Target, a ribosomal protein S18 acetylase RimI-like enzyme from Streptomyces: MDETETETETETEGVGGGPVTVREMTPEDEPGVAALFAACEDYFAAATGNPALPADVQSLYYALPEGADPDQKRLLVMCRGESVVGLVDVVDRHPDVAGCSVGVFLVAPEARREGIGTYVARRLLEEAAGRGMRNVTATCPSQWEPGLGFLRSLGFEIGPPREAPGGTVGNRLRRPEETGLCTALLQQAR

Starting design, a 65-residue minibinder: SAEEEFKREYDFFMYRGEALVDKGALLEEMLKEDPGDGNTAWQLERVSNEFKRFFKDLEELLKRA

This is the structural model for those sequences.
Amino acid sequence: MDETETETETETEGVGGGPVTVREMTPEDEPGVAALFAACEDYFAAATGNPALPADVQSLYYALPEGADPDQKRLLVMCRGESVVGLVDVVDRHPDVAGCSVGVFLVAPEARREGIGTYVARRLLEEAAGRGMRNVTATCPSQWEPGLGFLRSLGFEIGPPREAPGGTVGNRLRRPEETGLCTALLQQAR
Amino acid sequence: SAEEEFKREYDFFMYRGEALVDKGALLEEMLKEDPGDGNTAWQLERVSNEFKRFFKDLEELLKRA
Repeated sequence: MDETETETETETEGVGGGPVTVREMTPEDEPGVAALFAACEDYFAAATGNPALPADVQSLYYALPEGADPDQKRLLVMCRGESVVGLVDVVDRHPDVAGCSVGVFLVAPEARREGIGTYVARRLLEEAAGRGMRNVTATCPSQWEPGLGFLRSLGFEIGPPREAPGGTVGNRLRRPEETGLCTALLQQAR
Repeated sequence: SAEEEFKREYDFFMYRGEALVDKGALLEEMLKEDPGDGNTAWQLERVSNEFKRFFKDLEELLKRA
């Protein structure tokens, strides 16, 4: 999934299903984000092998890549009216001042074919570039083809999958090329 | 008011901590049922790291009280 590091409150127009606002997540959004996670069964199956757990929403506040400071982290929700239809988890200025790192970019399944993900992603990428963050890193579960296709459509170059840290613990085997996460890179010139 | 805002922030903070405890306990049970599940072990390791950040944030919140 596309994972720009730009955080803004913005109103989009021209997408199907009505206008969409992107803004900072608040505690009052947690039930809507939980519903979004529950609806994104394909993502969680690929990422964790289980449905979203009840506290996966609360984990968003504390998930942080190596070398990042908590105040670099942005949690953004995509709202259509009062409904949460998407989520972006991004760390600004990571791994360095010219970059940003996106951990999660999700759109509700019922909203995916309306072009909302592409439209929001491109606006966030444009805003990131305007703020000097032209090197965008994103991660995507290696078995989640809709996410990989989305990243390619935005111009990301996708690296080979890396095995999940727990791959040596059990006898439940995945082949290396079928496990873990792919890292995707986009260097914005414009 | 500032008092009402701090209380609301504190209540949400404590709720989030309790949710992480519950998630850790659930993941431990899942791992006991299937010790070879690398995905579950990885998720449990992540929750452990999230707790470290939670406690650091707790220290900062209490300094403001």

The site centred on the target's Thr48 to Leu64, a stretch mixing hydrophobic Leu53 and aromatic Tyr62 with polar Asn50, Asp56, Gln58 and Ser59. Pro27 and the loop around Pro165 also contributed, and the binder met this surface with two helices. All structures were computed, and every statement about binding is a prediction drawn from the modelled interface, not a measurement.

Phe12Met greatly reduced predicted binding relative to the start. Both side chains, on the binder's first helix, lay against the target's Pro27. A flat aromatic ring may suit the face of a proline better than flexible methionine does.

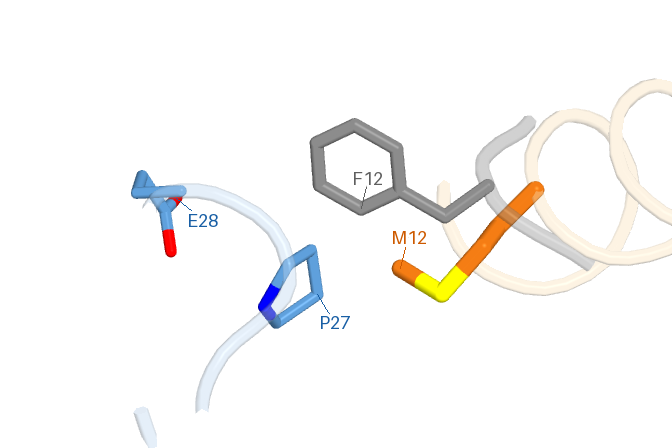
Phe12Met beside the target's Pro27 and Glu28, with the old side chain gray, the new one orange and target residues blue. Each close-up shows one of several predicted models, with close polar atoms joined by dashes; the text goes by what most predictions agree on, which may be fewer bonds.

Leu27Ala also made predicted binding much weaker than the start. The first-helix leucine had rested on the target's Leu53, and with alanine the binder could not be placed reliably. Shortening the side chain probably removed useful hydrophobic contact.

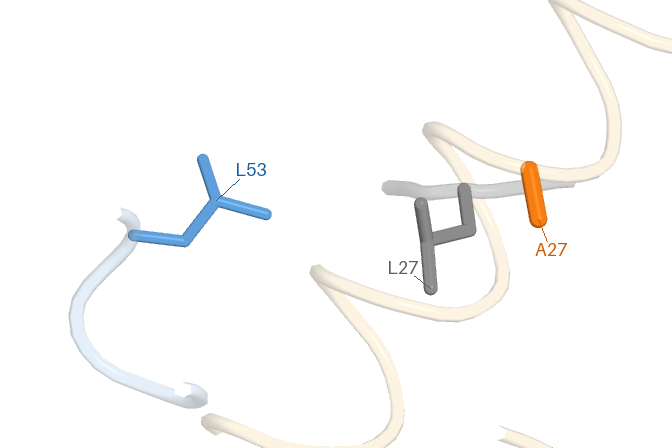
Leu27Ala with the target's Leu53.

With Arg16Tyr, predicted binding fell sharply. The first-helix arginine had contacted the target's Gln58, Tyr61 and Tyr62, hydrogen bonding to Tyr62. Tyrosine kept those neighbours but bonded to the target's Glu30 instead, while the binder's Tyr15 gained hydrogen bonds to Glu30 and Gln58. These contacts do not explain so large a loss.

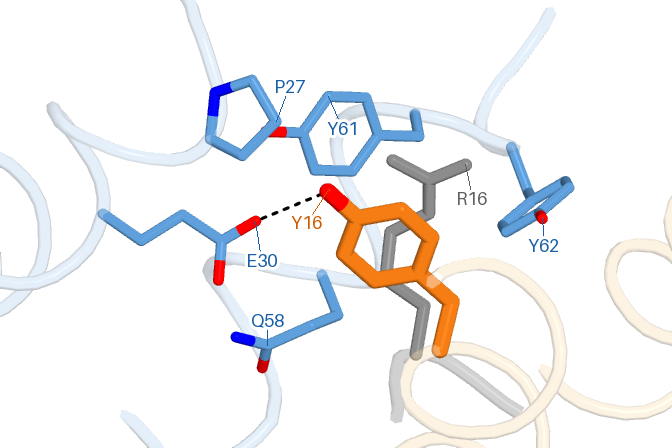
Arg16Tyr among the target's Glu30, Gln58, Tyr61 and Tyr62.

Asp37Thr, in the binder's loop, left predicted binding far weaker. Aspartate had only grazed the target's Arg172, yet the variant had no dependable placement. Lost charge attraction or an altered loop shape could be responsible.

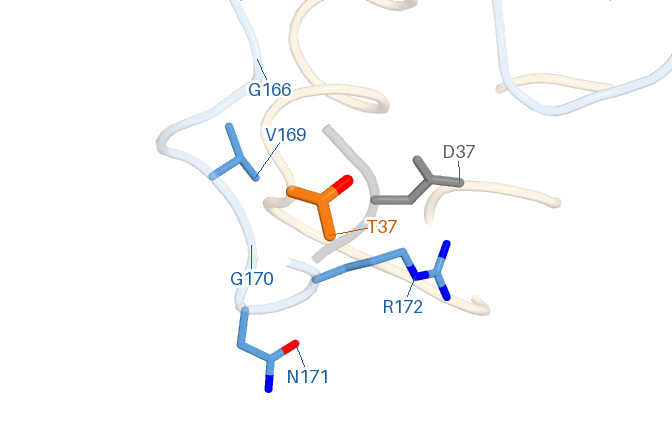
Asp37Thr laid onto the earlier pose, near the target's Gly170, Asn171 and Arg172.

Arg53Asn improved predicted binding, and this variant replaced the start as the best design so far. On the second helix, asparagine kept arginine's contacts with the target's Tyr62 and Leu64 and added a hydrogen bond to the Tyr62 backbone. The binder's Glu50 also reached the target's Ala63, and its Asp57 reached Pro70, suggesting that the shorter side chain let the helix settle closer. Asn53 was carried forward.

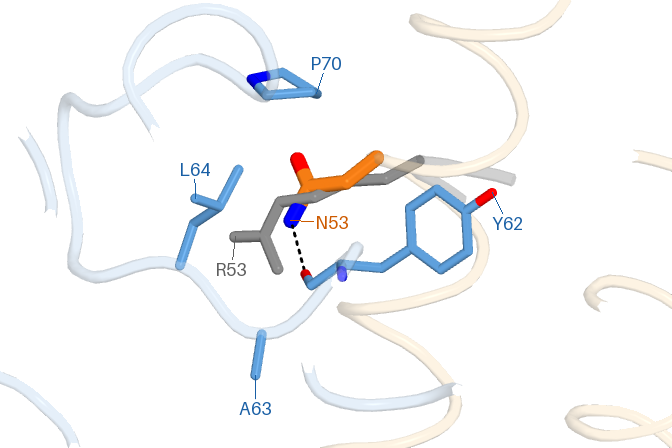
Arg53Asn with the target's Tyr62, Ala63, Leu64 and Pro70.

Adding Lys56Tyr to that design reduced predicted binding greatly. The second-helix lysine had been in marginal contact with the target's Asp69, and tyrosine left the binder's position uncertain. A positive charge may matter near this aspartate even without close contact.

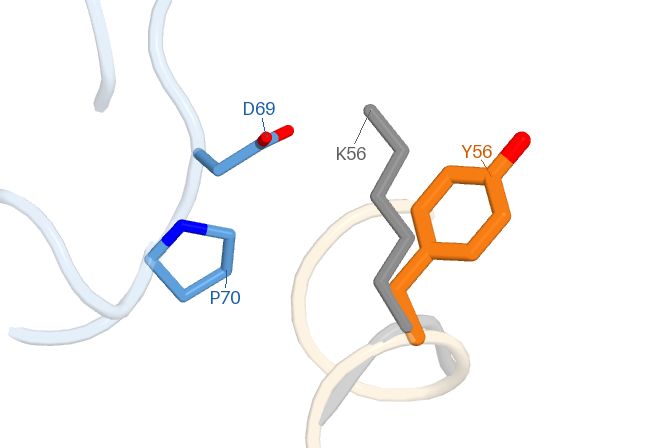
Lys56Tyr overlaid on the earlier pose, by the target's Asp69 and Pro70.

Arg16Asp and Leu20Glu together gave much weaker predicted binding. Both original first-helix residues had touched the target's Tyr62, and the variant yielded no trustworthy complex. Carboxylates are costly to bury against an aromatic ring, although the loss cannot be assigned to either substitution alone.

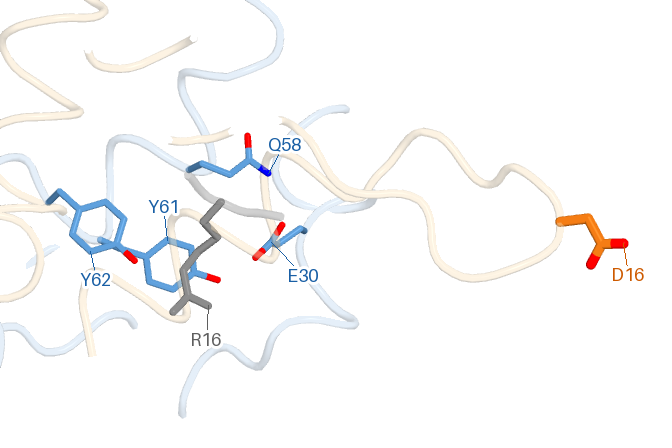
Arg16Asp laid onto the earlier pose, with the target's Glu30, Gln58, Tyr61 and Tyr62.

Pairing Arg16Ala with Phe54Trp left predicted binding essentially unchanged, and neither was kept. Alanine still touched the target's Gln58 and Tyr62 but gave up Tyr61 and the hydrogen bond, and the binder's Tyr15 lost its contact with Gln58. Tryptophan, on the second helix, met Tyr62 as phenylalanine had. Arginine may have been dispensable, or the larger ring may have compensated.

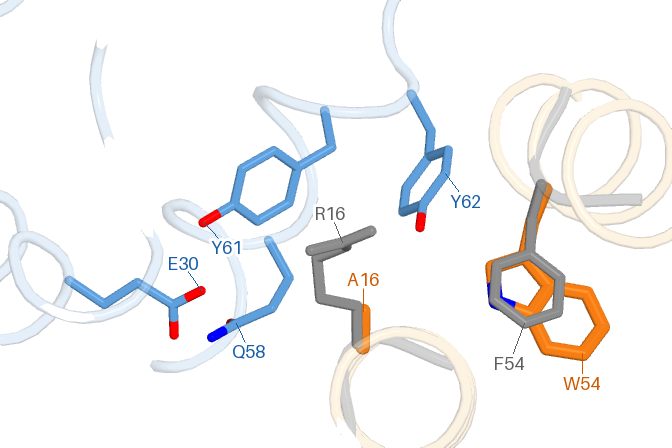
Arg16Ala and Phe54Trp around the target's Gln58, Tyr61 and Tyr62.

Phe13Tyr with Gly36Thr likewise made little difference to predicted binding, and the pair was set aside. Either ring at first-helix position 13 only brushed the target's Tyr62. Threonine in the loop gained contact with the target's Leu173, but the binder's Arg16 lost Gln58 and its Leu20 lost Tyr62, so gains and losses may have cancelled.

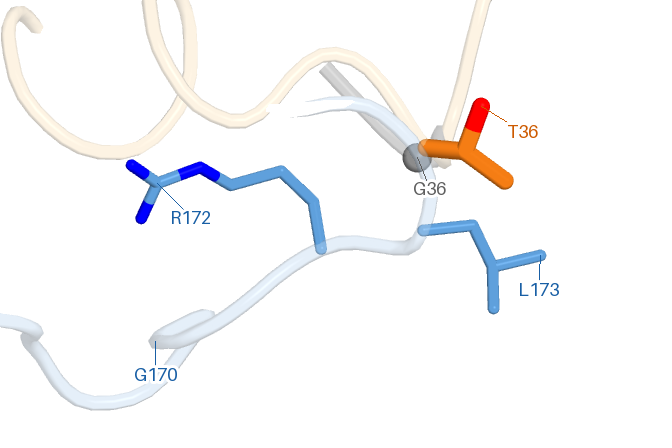
Gly36Thr near the target's Gly170, Arg172 and Leu173.

For Tyr15Arg with Lys56Glu, predicted binding was far weaker. The first-helix tyrosine had leaned on the target's Gln58 and the lysine had been near Asp69, whereas neither replacement held a consistent contact. The binder shifted, pulling its Trp42 off the target's Pro165 and its Asn53 off Tyr62 and Leu64. Loss of the ring, repulsion from Asp69, or both could account for this.

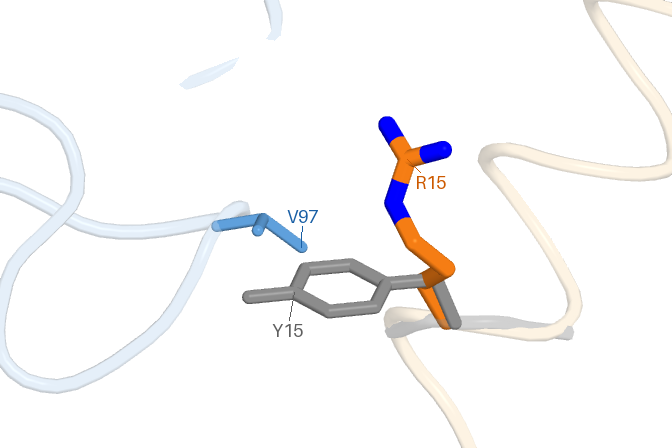
Tyr15Arg and the target's Val97, with the old binder laid onto the new pose.

Ala19Trp caused a large drop in predicted binding. The first-helix alanine had sat against the target's Gln58, and with tryptophan no clear binding arrangement emerged. There was probably too little room for an indole in place of a methyl group.

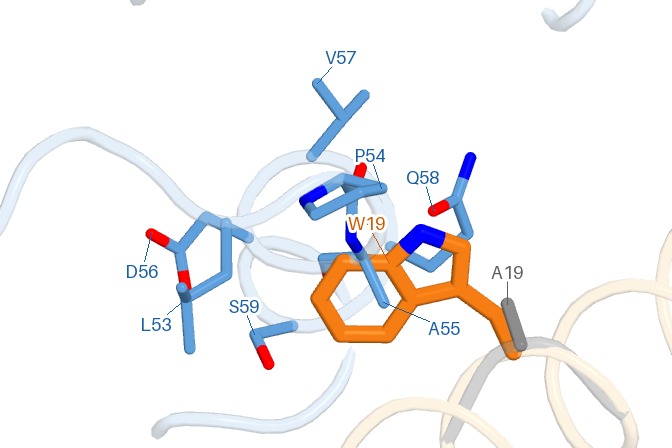
Ala19Trp overlaid on the earlier pose, along the target's Leu53 to Ser59.

Glu50Ser sharply reduced predicted binding. From the second helix, glutamate had hydrogen bonded to the target's Ser59 and lain against Tyr62 and Ala63. The variant's placement was uncertain, perhaps because serine, though able to hydrogen bond, is too short to reproduce those contacts.

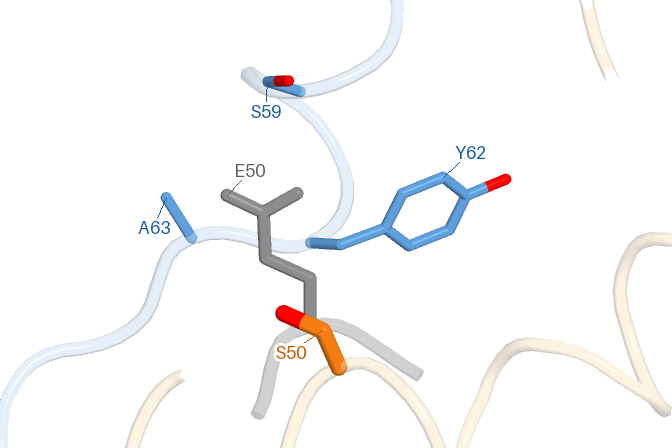
Glu50Ser with the target's Ser59, Tyr62 and Ala63.

Glu50Lys made predicted binding much weaker as well, again without a reliable complex. Lysine has the length but reverses the charge and cannot accept a hydrogen bond from the target's Ser59, which suggests that reach alone was not enough.

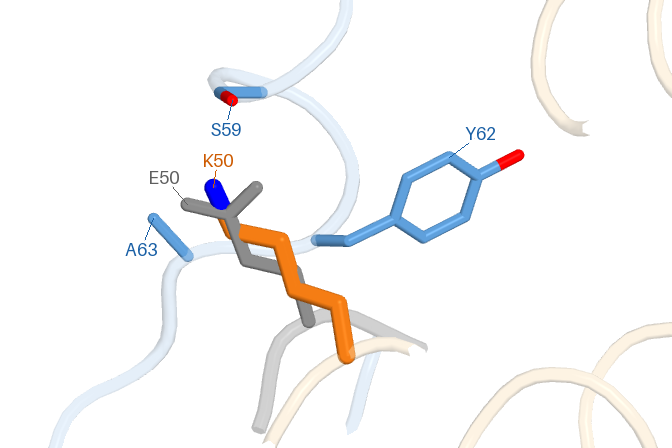
Glu50Lys laid onto the earlier pose, by the target's Ser59, Tyr62 and Ala63.

With Trp42Tyr, predicted binding dropped steeply. The second-helix tryptophan had covered Pro165 in the target's loop, and tyrosine left the docking unresolved. The broader indole surface may have been needed there.

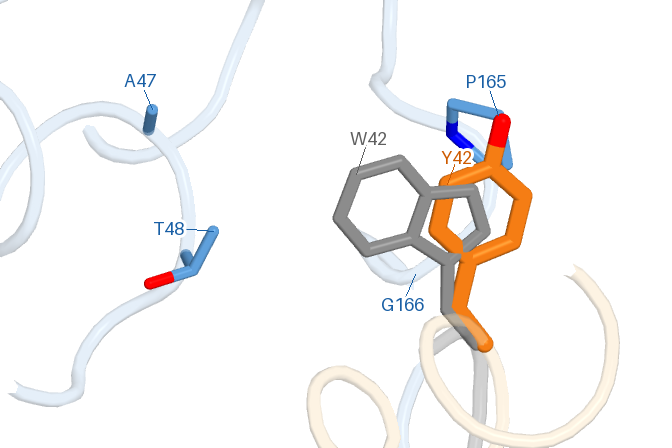
Trp42Tyr overlaid on the earlier pose, near the target's Ala47, Thr48, Pro165 and Gly166.

Next door, Gln43Tyr greatly weakened predicted binding. Glutamine had touched the target's Thr48 and hydrogen bonded to Asn50, while the variant could not be positioned with confidence. A rigid ring probably could not stand in for the slim amide.

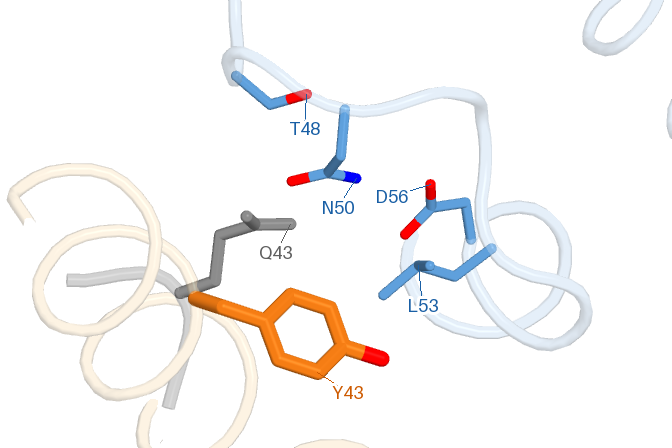
Gln43Tyr laid onto the earlier pose, with the target's Thr48, Asn50, Leu53 and Asp56.

Leu26Gln combined with Glu50Ile gave far weaker predicted binding and no well-defined complex. One substitution put a polar group where the first helix had met the target's Leu53, and the other removed the hydrogen bond partner of its Ser59. Either could have contributed.

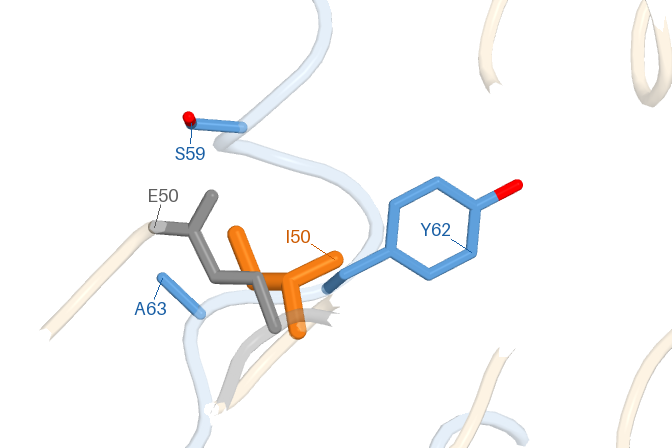
Glu50Ile overlaid on the earlier pose, beside the target's Ser59, Tyr62 and Ala63.

Arg16Ile with Glu60Arg made predicted binding stronger than in the best design so far, and both were kept. Isoleucine retained contact with the target's Gln58, Tyr61 and Tyr62 without arginine's hydrogen bond. On the second helix, Glu60 had made no lasting contact, whereas arginine formed a salt bridge with the target's Asp69. The binder's Phe12 also reached Tyr61 and its Tyr15 hydrogen bonded to Glu30, although its Leu20 lost Tyr62. Hydrophobic fit and charge pairing are both plausible causes, but their effects were not separated.

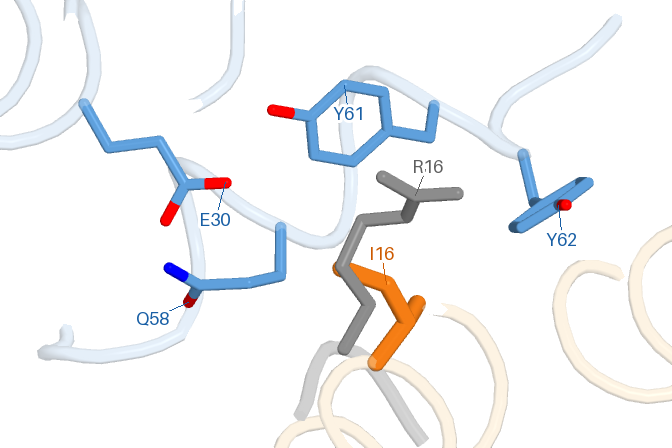
Arg16Ile among the target's Glu30, Gln58, Tyr61 and Tyr62.

The best design overall carried Arg16Ile, Arg53Asn and Glu60Arg, with a confidently modelled interface and much stronger predicted binding than the start: SAEEEFKREYDFFMYIGEALVDKGALLEEMLKEDPGDGNTAWQLERVSNEFKNFFKDLERLLKRA

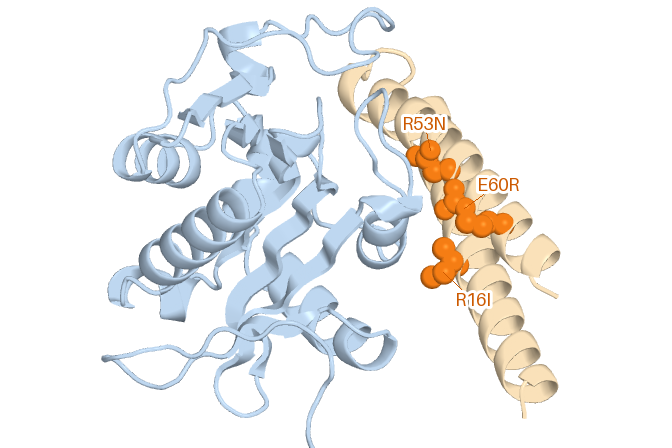
The final complex, with the target pale blue, the binder pale orange and the side chains that differ from the start as orange spheres.

On the binder's first helix, the predictions favored aromatic Phe12 against the target's Pro27, small Ala19 against Gln58 and hydrophobic Leu27 against Leu53. The final model also placed the binder's Tyr15 by Glu30 and Gln58, its Ile16 by Tyr61 and Tyr62, and its Lys23, never varied, in a salt bridge with Asp56. On the second helix, they favored broad Trp42 over the target's Pro165, with Gln43, Glu50 and Asn53 hydrogen bonding to the target's Asn50, Ser59 and Tyr62 backbone, respectively. Complementary charges completed the interface: the binder's Asp34 and Asp37 paired with the target's Arg172, and the binder's Lys56 and Arg60 with Asp69.

The predictions argued against methionine at binder position 12, tyrosine at 16, 42, 43 or 56, bulk at 19, shortening Leu27, and replacing the acids at 37 or 50. Acids at 16 and 20, facing the target's Tyr62, were also disfavored, though they were tried only as a pair.